# Shaping a minibinder against a DRBM domain protein

The target is a DRBM domain-containing protein from the mimosoid clade of legumes, and the starting design is a helical minibinder of 70 residues.

Target sequence: MHKNRLQEHAQRFHMPRPIYQAVKSGLAHAPQYRSAVSVGGKSYTSENVFPNRGASEQDVAKLALKHLTTGVKDEGLSLILEGSTSFKSILNDYAKKMNLEITYNTVPQEGRAGFESSLNFNGKHYIGDPRKTKNEAEQSAACAAVLSNLESFSV

Starting design: SEEEEKAIEMFEEALKTMKKAIKEKDKSQFLFYLLDFIFRMKNVKISEEIQEEFKEKLEEILELFKEVFN

Backbone model:
């Protein structure tokens, strides 16, 4: 399962296939296996031991996938979502539906053309990137709030 | 527990709905249901094993989203 997903991930991103190495320890009748996997130019080692090699390899594949697919923090995902997506509208609608606090504070950048927006959402503070218009700055702040909440979930 | 079973049903339905939004190329609906999934997971008491299972399923959906909209 995880090994197949790791191989599919490597193939999709044009990485060399994953290479596994297992170390056996413990008693002959109660062996303990710990595995490492090399993928994407990095090596991952399982923190757990298992009674068989296959289980140890599945565990380290899971760990490698977790590091390679922290996609909720991925800048690529952020760029895709920022395209035609109205983060501000979606977040405002969700906050209204769930009766959550949401307030934008948008100010001009001193000495520069543009605006910067900060957002208080559900008791937390988020800061967007500077943008040319107030609306774009607020969209950036809303995007930051969405992505930050995705990051906290994946940890 | 009964709360845990109800939560599992809601998360499975949310995942299904997110996949549908991806197939329909509806970024706004995808994002709305993604937020709903995340906030519900933070506010429900489920075992760490079940929580991790749904996090893995969500990560798979996020990869699908990136592939479709990239």
């Amino acid at each position: 399962m995880h090994k197949n997903r790791l191989q599919e991930h490597a193939q999709r991103f044009h990485m060399p296939r994953p290479i596994y190495q297992a170390v056996k320890s413990g008693l002959a009748h109660a062996p303990q296996y710990r595995s490492a996997v090399s993928v994407g130019g990095k090596s991952y080692t399982s923190e757990n031991v298992f009674p068989n090699r296959g289980a140890s390899e599945q565990d380290v594949a899971k760990l490698a996938l977790k590091h390679l697919t922290t996609g909720v923090k991925d800048e690529g995902l952020s760029l895709i979502l920022e395209g035609s997506t109205s983060f501000k509208s979606i977040l405002n609608d969700y906050a209204k539906k769930m009766n959550l606090e949401i307030t934008y504070n948008t100010v001009p950048q001193e000495g520069r053309a543009g605006f910067e927006s900060s957002l208080n959402f559900n008791g937390k503070h988020y800061i967007g990137d500077p943008r040319k218009t107030k609306n774009e700055a607020e969209q950036s702040a809303a995007c930051a709030a969405v992505l930050s909440n995705l990051e906290s979930f994946s940890v | 527990s009964e709360e845990e079973e109800k939560a599992i049903e809601m998360f499975e339905e949310a995942l299904k709905t997110m996949k549908k939004a991806i197939k329909e190329k509806d970024k706004s609906q995808f994002l709305f249901y993604l937020l709903d999934f995340i906030f519900r997971m933070k506010n429900v008491k489920i075992s760490e094993e079940i929580q991790e299972e749904f996090k893995e399923k969500l990560e798979e959906i996020l990869e699908l989203f990136k592939e479709v909209f990239n």

The binder's second helix lays L31, F32, L34, L35, I38 and F39 across a largely hydrophobic surface that includes target I90, Y94, V146 and L150. Its third helix reaches target V72, L77 and I80 and forms salt bridges with target R5 and D74. Both helices touch target F153.

All structures and binding outcomes here are predictions, with no experimental measurements behind them. Each variant is built on, and compared with, the best design so far, called the working design.

## 1. E52Q

E52Q is predicted to be neutral. On the binder's third helix, E52 only grazes target K62, and the uncharged glutamine finds no lasting partner. There seems to be little interaction to lose, and the working design keeps E52.

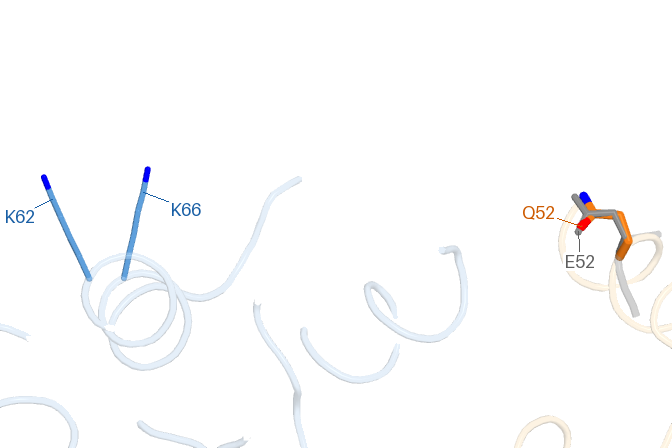
E52Q is shown with target K62 and K66, with the old side chain in gray, the new one in orange and target residues in blue. These views use one predicted model apiece and draw its polar contacts as dashes; the text goes by what most predictions agree on, which may be fewer bonds.

## 2. S28N/F39M/L58V/K66I

With S28N/F39M/L58V/K66I, predicted affinity rises. On the second helix, N28 keeps serine's contact with target I90 and adds a hydrogen bond to the backbone of target S86, while M39 takes over phenylalanine's place against target Y94, F121 and N149. On the third, V58 still meets target F153.

Binder K66 gives up its salt bridge with target D74, and isoleucine instead rests on target V72, E75, G76 and L79, plausibly a good fit for a nonpolar side chain. The pose also shifts, so no single change can take the credit. All four are carried forward.

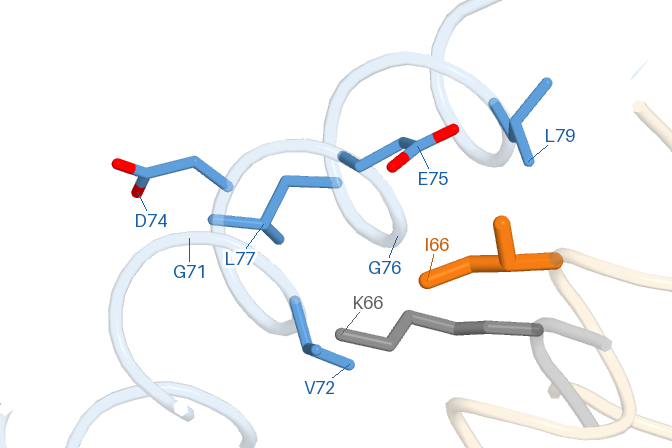
K66I is shown with target V72, D74, E75, G76, L77 and L79.

## 3. E59I

E59I is predicted to improve binding. This third-helix glutamate forms salt bridges with target R5 and K73, whereas isoleucine lies against target T69 and K73. Exposed salt bridges compete with water, and burying nonpolar surface may be worth more here. I59 joins the working design.

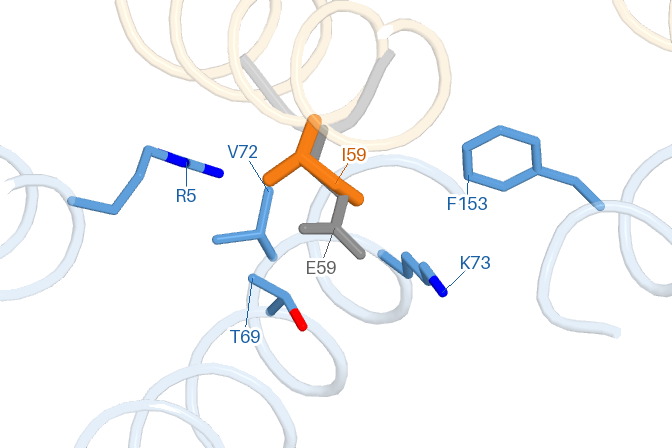
E59I is shown with target R5, T69, V72, K73 and F153.

## 4. E56L

Predicted affinity holds steady with E56L. One turn earlier on the same helix, E56 merely brushes target R5, while leucine contacts target R5, L65 and V155. Binder K55, however, loses its hydrogen bond to the backbone of target V155, which may offset the gain. The change is not kept.

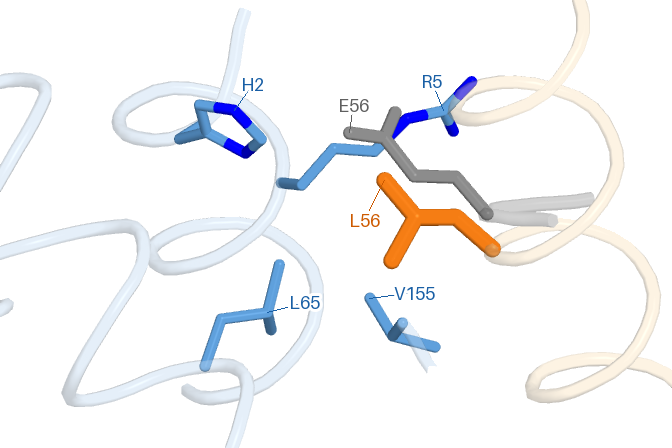
E56L is shown with target H2, R5, L65 and V155.

## 5. K55I

K55I is predicted to leave binding about the same. Isoleucine preserves this third-helix position's contact with target F153, but its side chain cannot replace lysine's hydrogen bond to the backbone of target V155. That bond appears dispensable, or is offset by small packing adjustments. The working design stays as it is.

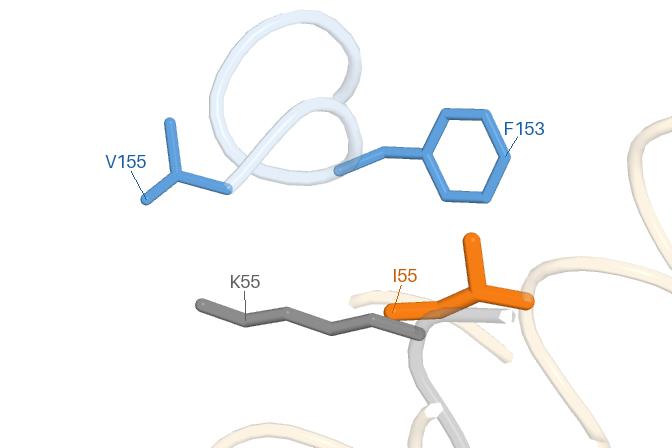
K55I is shown with target F153 and V155.

## 6. L34A

Predicted affinity falls sharply with L34A. In the middle of the second helix, leucine presses against target L150, which alanine scarcely reaches. Binder K27 and N28 also lose hydrogen bonds to target E82, T85 and S86. With these particular neighbors, shortening the side chain may unsettle how the helix sits. L34 is retained.

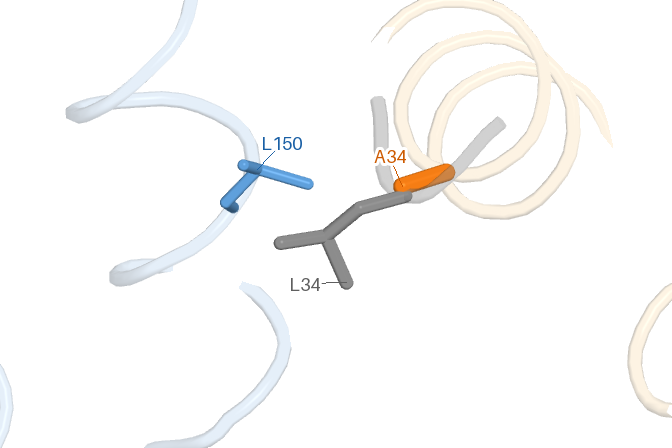
L34A is shown with target L150.

## 7. L34F/E56R/E63H/F69L

L34F/E56R/E63H/F69L is predicted to be strongly deleterious. The larger F34 touches target V146 as well as L150. On the third helix, E63 has a hydrogen bond with target H9, a salt bridge with R12 and packing against F13 and V72, while histidine keeps only a faint touch on V72. Binder R56 and L69 lose the marginal contacts of their predecessors.

The pose shifts, and binder K27 loses hydrogen bonds to the target backbone. Crowding at position 34 could contribute, but the effects cannot be separated. None of the changes is kept.

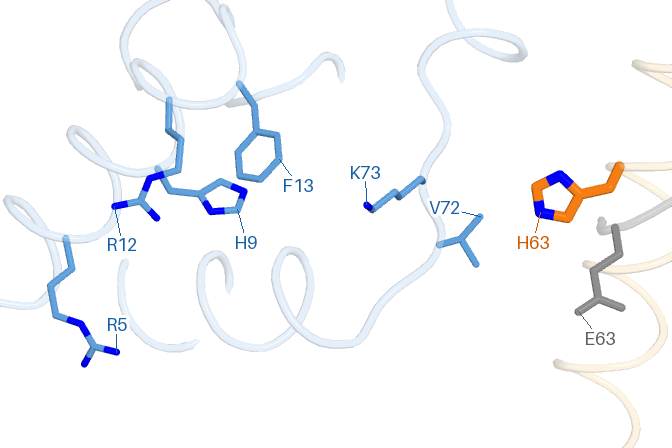
E63H is shown with target R5, H9, R12, F13, V72 and K73.

## 8. F65Y/F69M

F65Y/F69M makes little difference to predicted affinity. Near the end of the third helix, Y65 keeps phenylalanine's contacts with target L79 and I80 but not G76. Binder F69 hardly reaches target L79, and methionine makes no stable contact. Either aromatic ring seems acceptable at position 65, and the working design is unchanged.

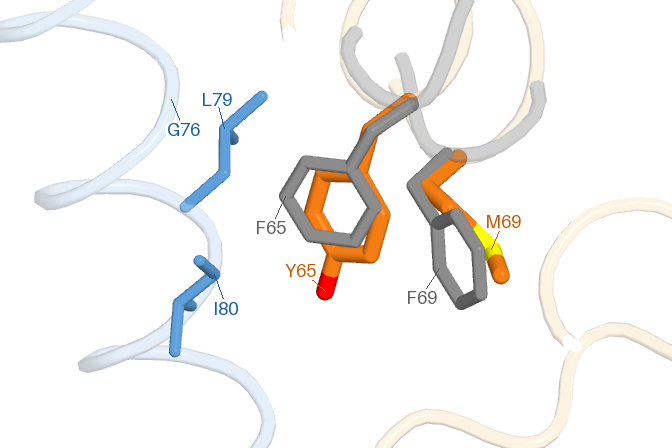
F65Y and F69M are shown with target G76, L79 and I80.

## 9. I38A

I38A is predicted to be beneficial. Though smaller, alanine still touches target L150 and F153 from the second helix. Binder L34 now reaches target F153, and binder D36 gains a hydrogen bond to target Y94. An unfavorable approach between binder R40 and target K97, both positive, disappears, although some hydrogen bonds go too. Less bulk may let the helix settle more comfortably. A38 is carried forward.

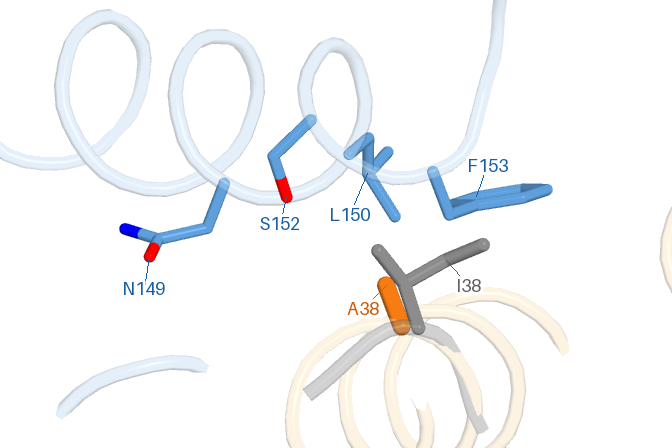
I38A is shown with target N149, L150, S152 and F153.

## 10. K55I/E56L/E63G

Predicted affinity rises with K55I/E56L/E63G, all on the third helix. Binder I55 adds target S154 to the existing F153 contact, and L56 trades what is now a salt bridge with target R5 for packing against R5 and L65. Glycine at 63 gives up the salt bridge with target R12 and only skims F13 and V72. Farther along, binder E49 and E52 engage target M1, H2 and R5.

Losing the side chain at 63 may let the helix lean toward the target's N-terminus. K55I and E56L were each predicted to be neutral, but on an earlier design, so the effect of E63G is not isolated. All three enter the working design.

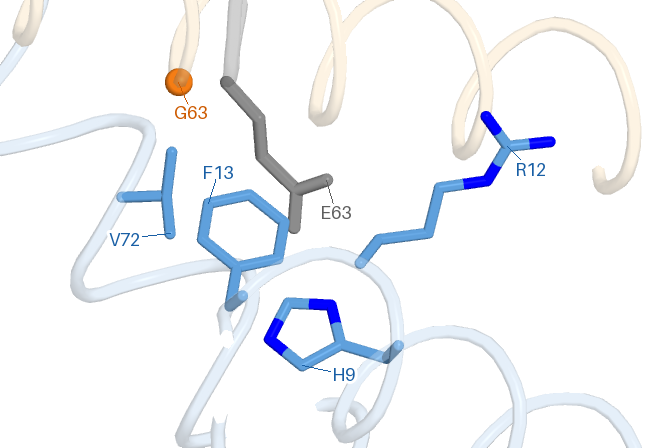
E63G is shown with target H9, R12, F13 and V72.

## 11. L34V/L62R/N70M

L34V/L62R/N70M is predicted to impair binding severely. Binder V34 keeps target L150 but loses F153. On the third helix, L62 lightly touches target V72 and K73, and arginine just as lightly touches K73 and L77, putting a positive charge near a lysine. At the binder's tail, M70 loses asparagine's faint contact with target L79. Altered packing or charge repulsion could be responsible, and the variant is set aside.

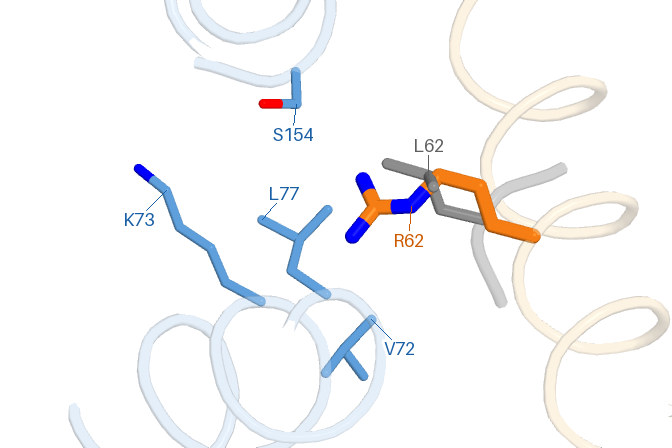
L62R is shown with target V72, K73, L77 and S154.

## 12. L31A/N43Q

L31A/N43Q is predicted to improve binding. On the second helix, L31 sits against target I80, F87 and I90, whereas alanine only grazes I80 and I90. Binder F30 now meets target I80, and binder N28 regains its hydrogen bond to the backbone of target S86. Neither residue at binder position 43 makes a lasting contact. Relief of crowding is plausible, though the changes are not tested separately. Both are kept.

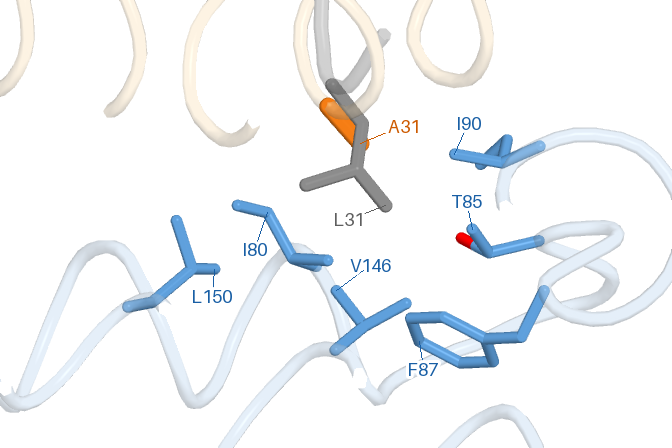
L31A is shown with target I80, T85, F87, I90, V146 and L150.

## 13. M41L

M41L is predicted to be neutral. This second-helix methionine has no persistent target contact in the working design, and leucine only just reaches target F153. A conservative swap at the rim seems to matter little, and M41 stays.

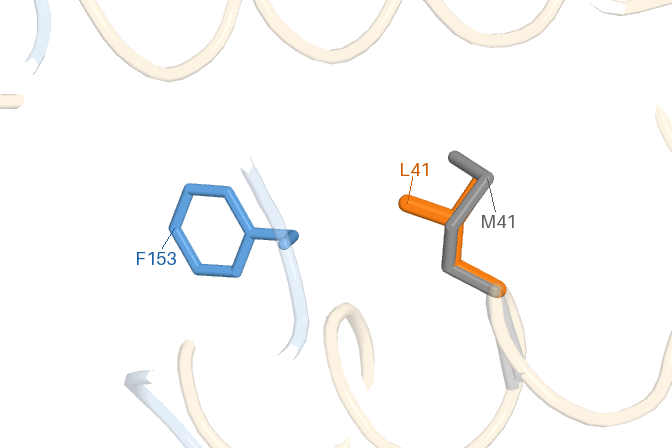
M41L is shown with target F153.

## 14. K27R/A31E/L35Y/D36N

With K27R/A31E/L35Y/D36N, predicted affinity falls steeply. All four positions lie on the second helix. In the working design, K27 hydrogen-bonds to the backbone of target L79 and E82, A31 sits near target I80 and I90, and L35 and D36 contact target Y94.

The variant cannot be placed reliably, so its contacts are unknown. A charged glutamate facing nonpolar residues could be costly, as could tyrosine's bulk. The changes are discarded.

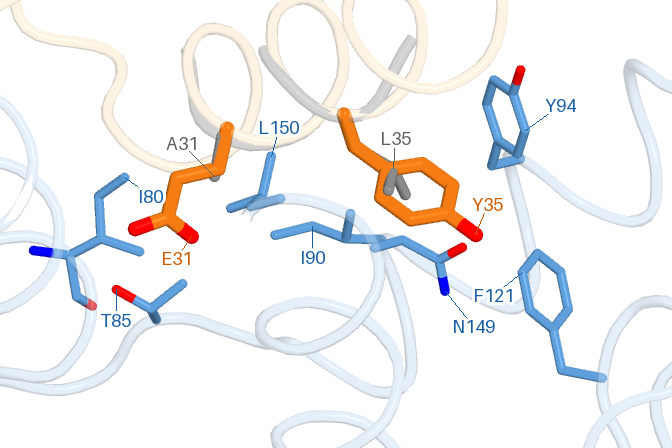
L35Y and A31E are shown with the variant laid onto the earlier design's pose, beside target I80, T85, I90, Y94, F121, N149 and L150.

## 15. L34F/L35F/F37L/I66N

L34F/L35F/F37L/I66N is predicted to be highly deleterious. On the second helix, F34 extends beyond leucine's partners to target V72, G76 and I80, and F35 reaches past target Y94 to I90, L91, F121, V146 and N149. Binder L37 still meets target F153, but polar N66 loses isoleucine's hold on the patch around target V72 and L79.

Touching more residues need not mean fitting better. The large rings may prop the helix out of place, or the loss at 66 may dominate. The working design stands.

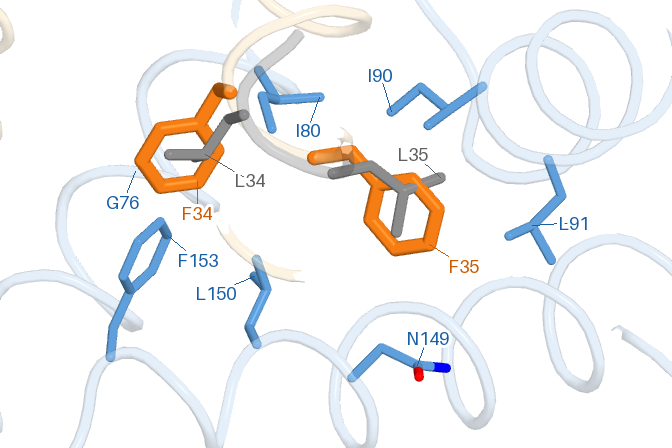
L35F and L34F are shown with target G76, I80, I90, L91, N149, L150 and F153.

## 16. L34A/E49D

Predicted affinity barely moves with L34A/E49D. Alanine at 34 weakens the contacts with target L150 and F153. Early in the third helix, D49 loses glutamate's packing on target M1, keeps the backbone hydrogen bond to target R5 and adds a salt bridge to it.

L34A alone caused a large predicted loss earlier, so its cost appears to depend on context. Either D49 or the changes adopted since then may compensate. Neither change is kept.

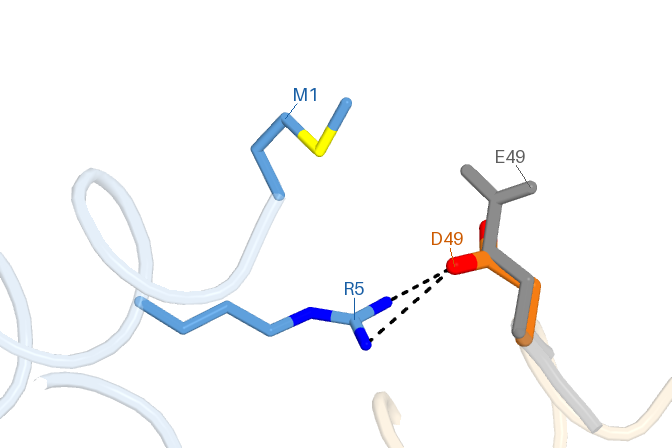
E49D is shown with target M1 and R5.

## What this target wants

The best design is variant 12, which is predicted to bind far better than the start and has a confidently modelled interface. It carries S28N/L31A/I38A/F39M/N43Q/K55I/E56L/L58V/E59I/E63G/K66I.

Final design: SEEEEKAIEMFEEALKTMKKAIKEKDKNQFAFYLLDFAMRMKQVKISEEIQEEFILKVIEILGLFIEVFN

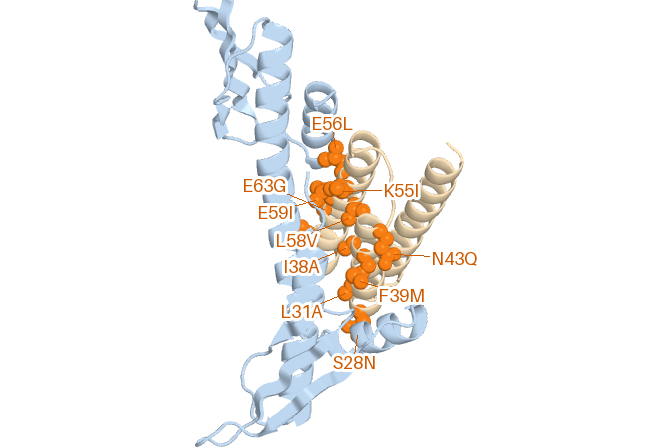
The final complex is shown with the target in pale blue, the binder in pale orange and side chains that differ from the start as orange spheres.

The predictions favor a nonpolar face with carefully sized side chains. On the binder's second helix, F32, L35 and M39 surround target Y94, while L34 and A38 cover target L150 and F153. Small residues suit position 38 and probably 31. Leucine is the safest choice at 34.

On the third helix, they favor aliphatic residues: binder I55 and V58 against target F153, L56 against L65, I59 against T69 and V72, and I66 beside F65 on the patch around target L79. Of these changes, only I59 shows a predicted gain on its own.

Polar groups serve as anchors around this face. Binder K27 and N28 hydrogen-bond to the target backbone, D36 and K42 to target Y94 and N149, and binder E52 and E60 pair with target R5 and R12.

The predictions argue against aromatic bulk at binder positions 34 and 35, charge at 31 or 62, and asparagine at 66, although each warning comes from combined changes. Overall, they favor a snug fit over larger side chains or the preservation of every salt bridge.